The antibody covers a stretch of β-sheet on uL18, a protein of the bacterial large ribosomal subunit. The strands present aromatic and aliphatic side chains, bordered by helices and loops bearing charged residues.

Target: MKHTKTEKRERRKMHIRKNLNGTSVKPRVFVFKSNKYFYAGVADDEKSIVLMSKMVHKKEEDIVKMAKTFASDLKKKKIEVAVFDRSGYRYHGLIAAFADELRNNGIKI

Starting Fv: VH: QVQLVQSGAEVKKPGSSVKVSCKASGYTSPFSTTSWVRQAPGQGLEYLGIIYWVPDIENYNEKFKGRVTITADKSTSTAYMELSSLRSEDTAVYYCARKYMQIEDSDPDIEVWGQGTMVTVSS VL: DVVMTQSPLSLPVTLGQPASISCRSSQSVVNFQGNNALYWFQQRPGQSPRRLIYKASNRDSGVPDRFSGSGSGTDFTLKISRVEAEDVGVYYCMQSTQYPLTFGQGTKLEIK

Modelled complex:
């Protein structure tokens, strides 16, 4: 039996998520890339909610600028430690640029 | 302008299941949420649950205790709600409702409502 | 669950007169970002609900300026400065700070 593209993607997402859980104290930072945009958010998996999300054009300079704002907003809410969820992407390029900038701005991930 | 078009009315017997679809027309984005809300005849609004299309998180109203399953197909911009083990008390209009995730905020607000799908549960 | 309590539940109003609907939450609806996650919907007879107000005080696109929302924390108000015949329907408040999202009981506005 062959699975549709949607079913295959859902299976990959379920596998990744079972290994990464955020809490209210140590929330989960997640990312997504589309053709034009880079999306990042923070989830409280205990409450099953997204606390914050941002989306910028998929350019390194925009992503780095957004990461600074993202880190600042987290610190305003006393969140300095998080679980980083690559969301199935490799730790390269734009993903690494975002994560490194969060670290540069005091977020332990 | 985005419109949500739901599948047609259904008549179901107790103990069976119903699956309602909700297709977005117009601009579509994978960065949205879809909520499901029902309204029994002459009654108020009752929340069933939500799916965040990214990061693919679902949250269900505990009242329905595993009877509700919400899914989404990004390739067709269509969300689905399945309610199992139907009872006569499940007779209601079922609405999908949607928010497009945007740069400014992530609140699971409801910006747009579908036209509603009448589900009648009777012997 | 966050309980949303509306008053009045029935609101007969003379055409052209103001109307006011109260919504109280059992706990604060201020979200992570510091906004009031409080929303107002209108449901005209036979129609789906329509968003009027988001984040307590922001009027949705295409909503007449006779509608206004105010309040913060736990106490919120929807006002209609001059009721028109097209305003007949049921009005609901909703909170989105905690799951499940919850609605008030509804306020039925009628022309007397």
């Amino acid at each position: 039996m062959k699975h549709t593209k949607t079913e295959k993607r859902e299976r990959r997402k379920m596998h990744i998520r079972k290994n990464l859980n955020g809490t209210s104290v140590k929330p989960r930072v997640f990312v997504f890339k589309s053709n034009k945009y880079f999306y990042a958010g923070v989830a409280d998996d205990e409450k099953s909610i997204v606390l914050m999300s941002k989306m910028v054009h998929k350019k390194e300079e925009d992503i780095v600028k957004m990461a600074k704002t993202f880190a600042s907003d987290l610190k305003k809410k006393k969140i300095e430690v998080a679980v980083f969820d690559r969301s199935g992407y490799r730790y390269h390029g734009l993903i690494a640029a975002f994560a490194d900038e969060l670290r540069n701005n005091g977020i332990k991930i | 302008q985005v419109q949500l078009v739901q599948s047609g009315a259904e008549v179901k017997k107790p103990g069976s299941s119903v699956k309602v679809s909700c297709k977005a027309s117009g601009y579509t984005s994978p960065f949205s949420t879809t909520s499901w809300v029902r309204q029994a005849p002459g009654q108020g609004l009752e929340y069933l649950g939500i799916i965040y299309w990214v990061p693919d998180i679902e949250n269900y109203n505990e009242k329905f205790k595993g009877r509700v399953t919400i899914t989404a197909d990004k390739s067709t911009s269509t969300a689905y709600m399945e309610l199992s083990s139907l009872r006569s008390e499940d007779t209601a209009v079922y609405y999908c409702a949607r928010k497009y995730m945007q740069i400014e905020d992530s609140d699971p607000d409801i910006e747009v409502w579908g036209q509603g799908t009448m589900v009648t549960v009777s012997s | 669950d966050v309980v949303m309590t509306q008053s009045p539940l029935s609101l007969p109003v003379t055409l052209g007169q103001p109307a006011s609907i109260s919504c109280r939450s059992s706990q604060s609806v201020v979200n992570f970002q510091g906004n009031n996650a409080l929303y107002w919907f209108q449901q005209r007879p036979g129609q789906s609900p329509r968003r009027l107000i988001y984040k307590a005080s922001n009027r949705d696109s295409g909503v007449p300026d006779r509608f206004s929302g105010s309040g913060s924390g736990t106490d919120f108000t929807l006002k209609i400065s001059r009721v028109e015949a097209e305003d007949v329907g049921v009005y609901y408040c909703m909170q989105s700070t905690q799951y499940p999202l919850t609605f008030g009981q509804g306020t039925k506005l009628e022309i007397k």

Numbering is sequential along each chain. Antibody positions are marked VH or VL, and unmarked residues belong to the target. Each candidate is made from the best design so far, the parent sequence. All structures and binding effects are computed and would need testing at the bench.

We begin with I to W at VH position 57 and E to S at VH 58, in CDR-H2. The isoleucine rests against S48, which the glutamate only grazes. Judged against the parent sequence, the predicted hold is looser. The tryptophan spans S48, I49 and V50, but VH D56 leaves K13 and VH N59 loses its hydrogen bond to the K47 backbone, so the bulk may disturb its neighbours.

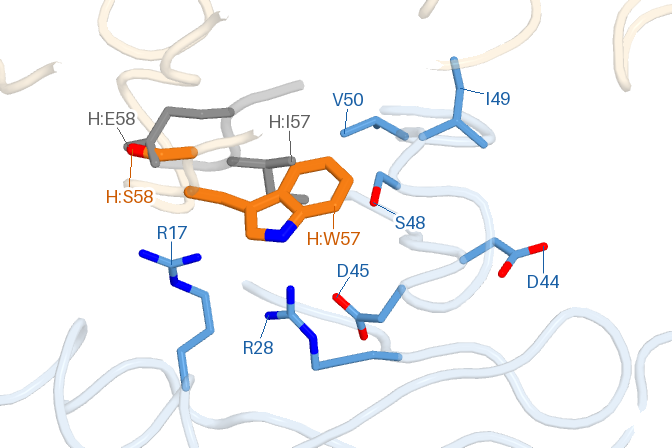
VH I to W at 57 and E to S at 58, with old side chains gray, new ones orange, and target residues including S48, I49 and V50 blue. The close-ups each come from a single predicted structure, whose polar contacts are dashed; the description keeps to bonds found in a majority of the models.

Next come F to H at VH 31, whose ring lies against F32 and Y39, and I to E at VH 57, beside S48. Together they are a large predicted setback, and no reliable pose emerges. Losing two hydrophobic side chains is a plausible cause.

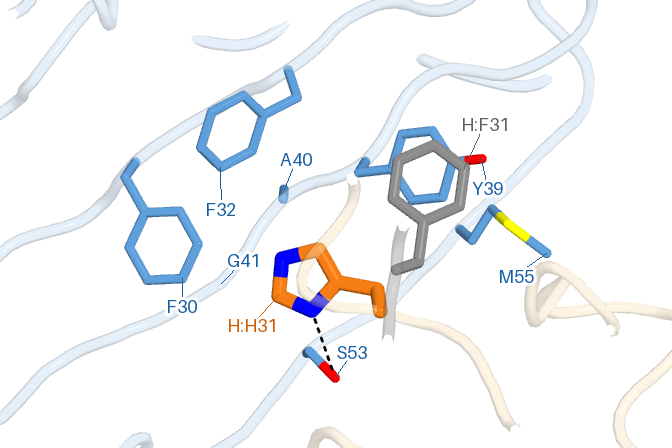
F to H at VH 31, with target F30, F32 and Y39.

Another candidate pairs I to F at VH 57, on S48, with F to M at VL 32. That CDR-L1 phenylalanine sits among L51, M52, K77 and I79, its backbone hydrogen-bonded to K77. The variant is expected to be a much weaker binder. Its placement is too uncertain to reveal why.

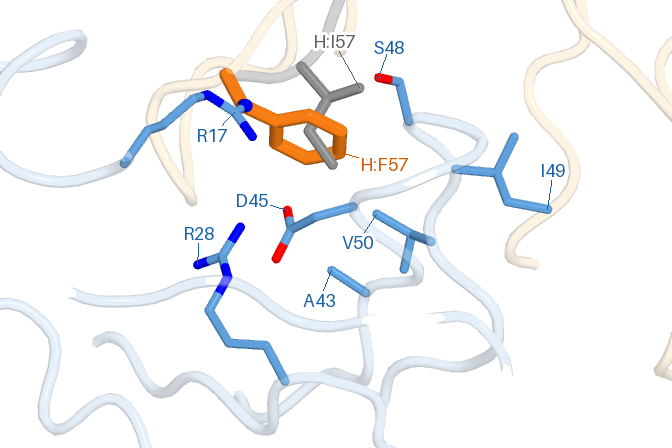
I to F at VH 57, with target S48, I49 and V50.

The same positions, facing S48 and the L51 patch, now take I to D at VH 57 and F to Y at VL 32. The modelled interface binds far worse and has no dependable pose. Added polarity near nonpolar surface could be costly at either site.

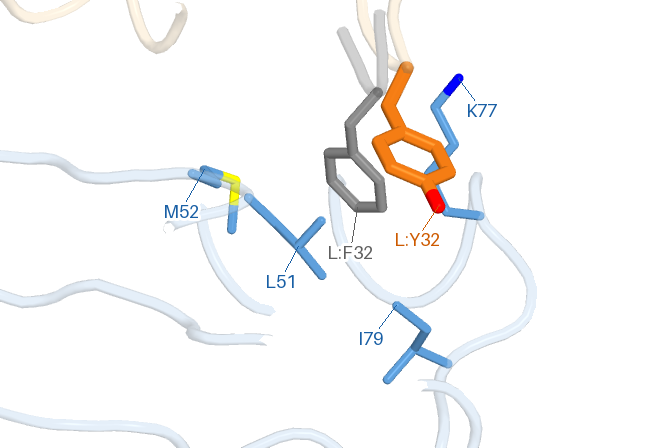
F to Y at VL 32, laid onto the parent pose, with target L51, M52, K77 and I79.

In CDR-H3, I to P at VH 103 changes a residue leaning on M55. Grafting it onto the parent sequence leaves the predicted grip about the same. Proline still meets M55, which may be enough here, although VH D56 loses K13 and R17. The mutation is not kept.

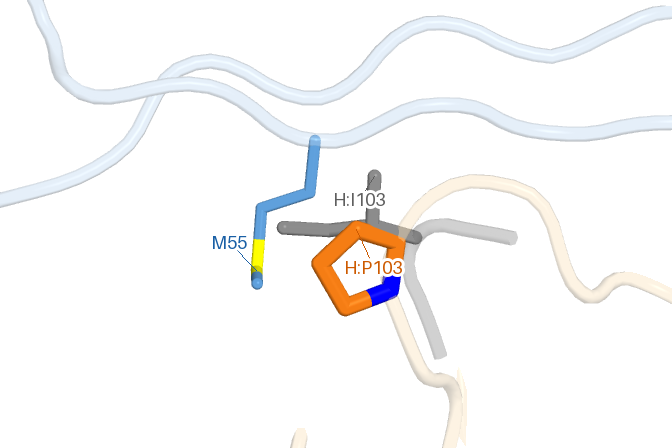
I to P at VH 103, with target M55.

P to N at VH 55 replaces a ring seated on F30 and V50, while E to K at VH 58 reverses a charge near S48. The computed hold is far looser than the parent's, with no trustworthy pose. The proline may supply both nonpolar contact and loop shape, though the lysine could share the blame.

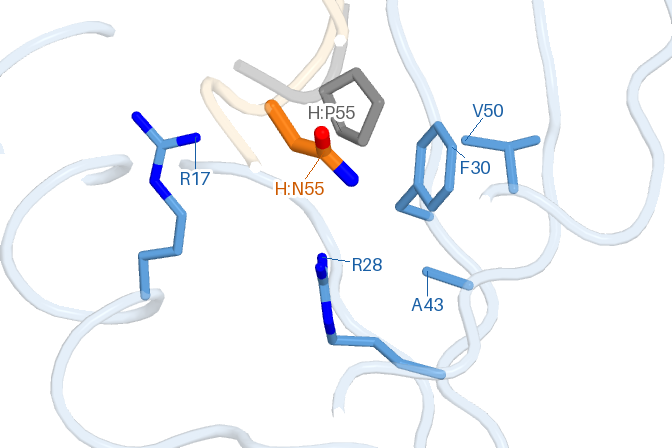
P to N at VH 55, with target F30, A43 and V50.

I to V at VH 57 trims the side chain on S48, and G to N at VL 34 enlarges a residue skimming K77. The pair is a predicted setback. Both contacts persist, while nearby hydrogen bonds shift from K47 toward S48. The contacts offer no clear explanation.

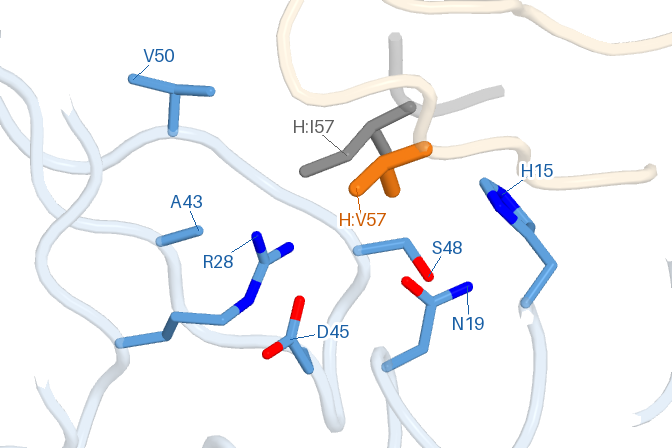
I to V at VH 57, with target A43, S48 and V50.

F to L at VL 32, on the L51 patch, comes with Y to L at VL 99, which touches I49 from CDR-L3. This candidate is predicted to bind much like the parent, which stays. VL L32 keeps only L51, while VL L99 reaches S48 and I49. Hydrophobic character may matter more than aromaticity here, or the two effects may offset.

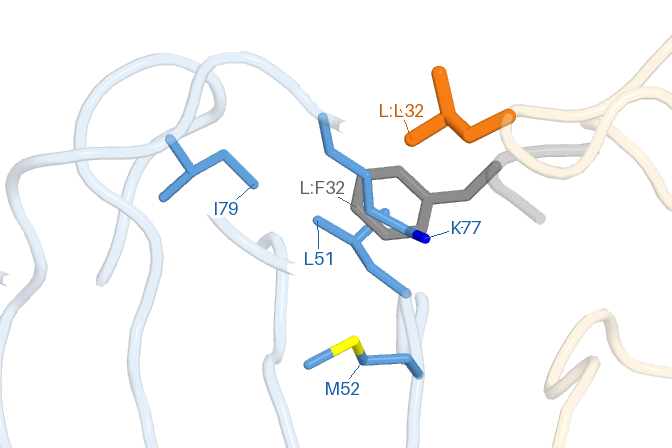
F to L at VL 32, with target L51, M52, K77 and I79.

F to Y at VH 31 and P to E at VH 55 alter residues that between them cover F30, F32, Y39 and V50. The interface is computed to bind far worse, and its geometry is unresolved. A carboxylate facing F30 and V50 is a likely liability, but it is not tested alone.

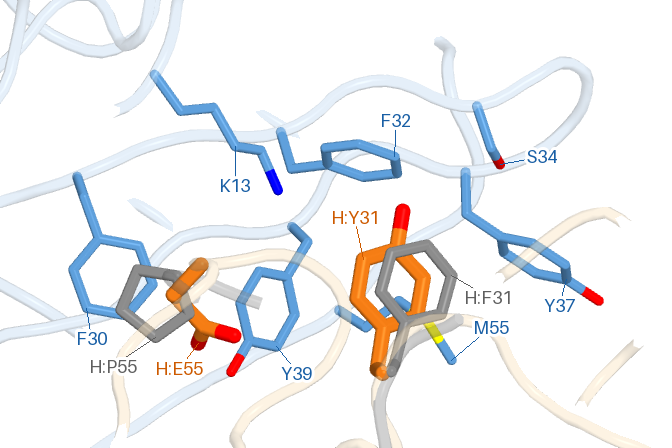
VH F to Y at 31 and P to E at 55, laid onto the parent pose, with target F30, F32 and Y39.

F to E at VH 31, against F32 and Y39, is joined by D to G at VH 56. The aspartate touches K13, makes a backbone hydrogen bond with R17 and lies near the like-charged E10. The predicted grip is essentially unchanged, and neither mutation is kept. The new residues merely brush Y39 and R17, respectively. Relief of repulsion from E10 might compensate for the lost packing.

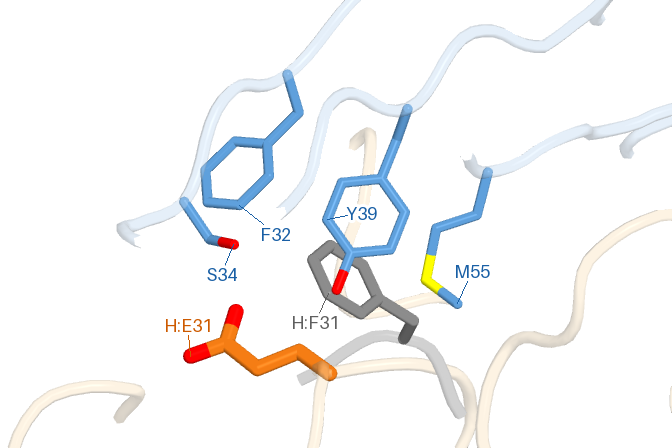
F to E at VH 31, with target F32 and Y39.

E to T at VH 58, at the fringe of S48, accompanies P to D at VH 108, a CDR-H3 position without lasting target contact. Against the parent, the modelled hold is firmer, and this becomes the parent sequence. Neither new residue gains contact, but the pose shifts: VH M101 meets Y39 and M55, VH I103 reaches V56, and VH D56 leaves K13 and R17. The benefit seems indirect, perhaps through loop conformation.

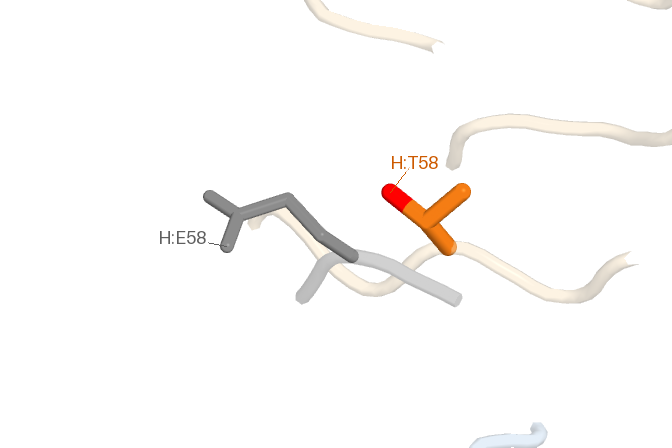
E to T at VH 58, with no target residue near enough to draw.

On this background come I to T at VH 103 and E to W at VH 104. The isoleucine now contacts Y37, M55, V56 and H57, and the glutamate pairs backbone to backbone with M55. The change is a setback for predicted binding. In a shifted pose, the tryptophan covers M52, S53, K54, F70 and D73, but the threonine scarcely reaches S53, and VH M101 loses Y39 and S53. The new surface apparently does not repay the lost strand packing.

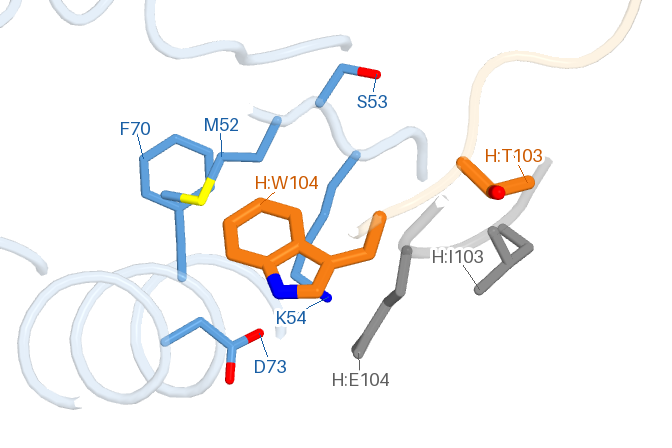
VH I to T at 103 and E to W at 104, the parent laid onto the new pose, with target M52, K54 and F70.

Also in CDR-H3 are Q to K at VH 102, which glances off M55, and E to L at VH 111, which has no stable target partner. This candidate is a stronger predicted binder, and both mutations carry forward. Their own contacts stay as before, but the pose moves, bringing VH F31 onto A40 and S53 and VH Y52 onto I49. The previous candidate gains those contacts too, so they cannot alone explain the result.

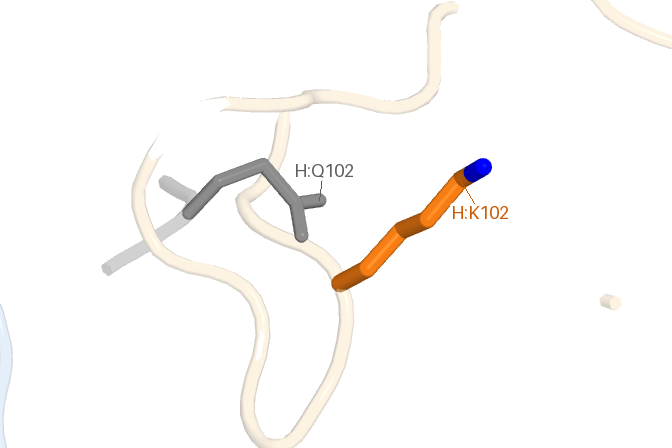
Q to K at VH 102, the parent laid onto the new pose, with no target residue in drawing range.

P to Y at VH 30, against F32 and Y39, is combined with N to Y at VL 31, in light contact with K77. The modelled interface binds worse. VH Y30 retains only F32, VL Y31 still hardly engages K77, and VL F32 loses its hydrogen bond to that lysine. The larger rings may unsettle their loops.

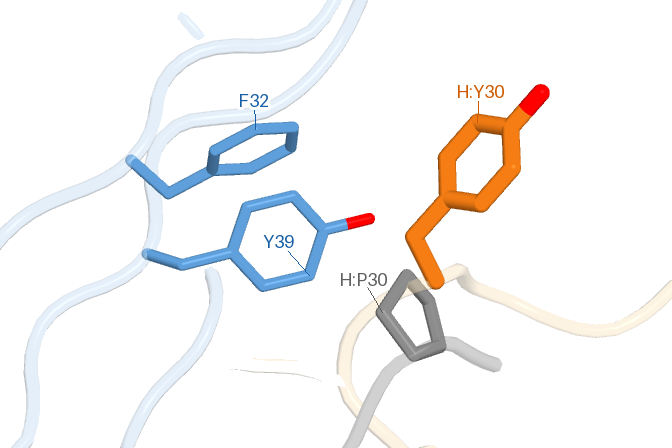
P to Y at VH 30, with target F32 and Y39.

Y to F at VH 52 removes the hydroxyl from a ring lying on I49 and V50. Grafted onto the parent sequence, it improves the predicted grip and is kept. The ring holds both partners, while VH N59 regains the K47 backbone and meets I49, although VH P30 slips off Y39. A wholly nonpolar ring probably suits this aliphatic patch better.

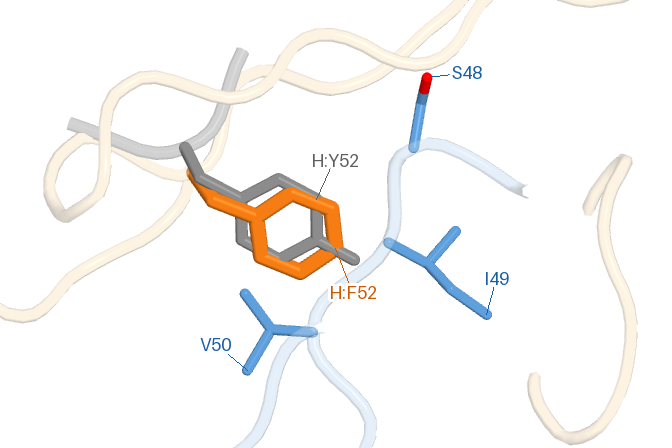
Y to F at VH 52, with target S48, I49 and V50.

That candidate is the best overall, with a confidently modelled interface and far better predicted binding than the start. Its mutations are all in VH: Y to F at 52, E to T at 58, Q to K at 102, P to D at 108 and E to L at 111.

Final Fv: VH: QVQLVQSGAEVKKPGSSVKVSCKASGYTSPFSTTSWVRQAPGQGLEYLGIIFWVPDITNYNEKFKGRVTITADKSTSTAYMELSSLRSEDTAVYYCARKYMKIEDSDDDILVWGQGTMVTVSS VL: DVVMTQSPLSLPVTLGQPASISCRSSQSVVNFQGNNALYWFQQRPGQSPRRLIYKASNRDSGVPDRFSGSGSGTDFTLKISRVEAEDVGVYYCMQSTQYPLTFGQGTKLEIK

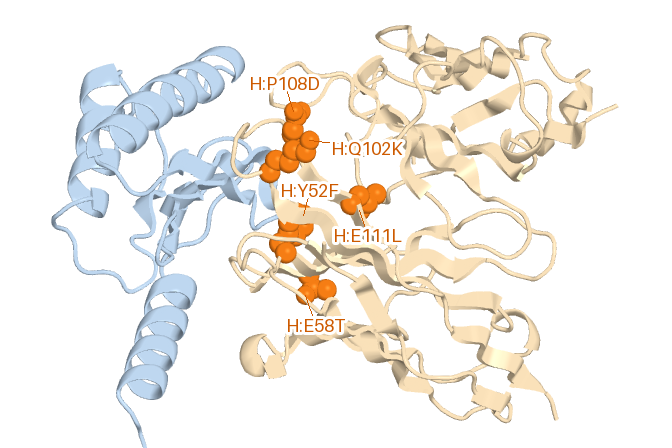
The final complex, target pale blue and antibody pale orange, with mutated side chains as orange spheres.

The predictions favor close-fitting hydrophobic cover for this sheet. VH P30, F31, V54 and P55 cover the aromatic patch of F30, F32 and Y39. Phenylalanine suits VH 52 over I49 and V50, flanked by VH I57 on S48 and VH N59 hydrogen-bonded to the K47 backbone. VH M101 and VH I103 gather around M55, while VL F32 and VL Y99 cover the L51 patch and I49, where a pair of leucines is also tolerated. Away from the main contacts, VH T58 with D108 and VH K102 with L111 are favored as pairs.

The changes to avoid are polar replacements for VH P55, substitutions at VH I57, and trading established packing for a bigger aromatic ring. Each caution rests on paired mutations, so the cost of any single change remains an inference.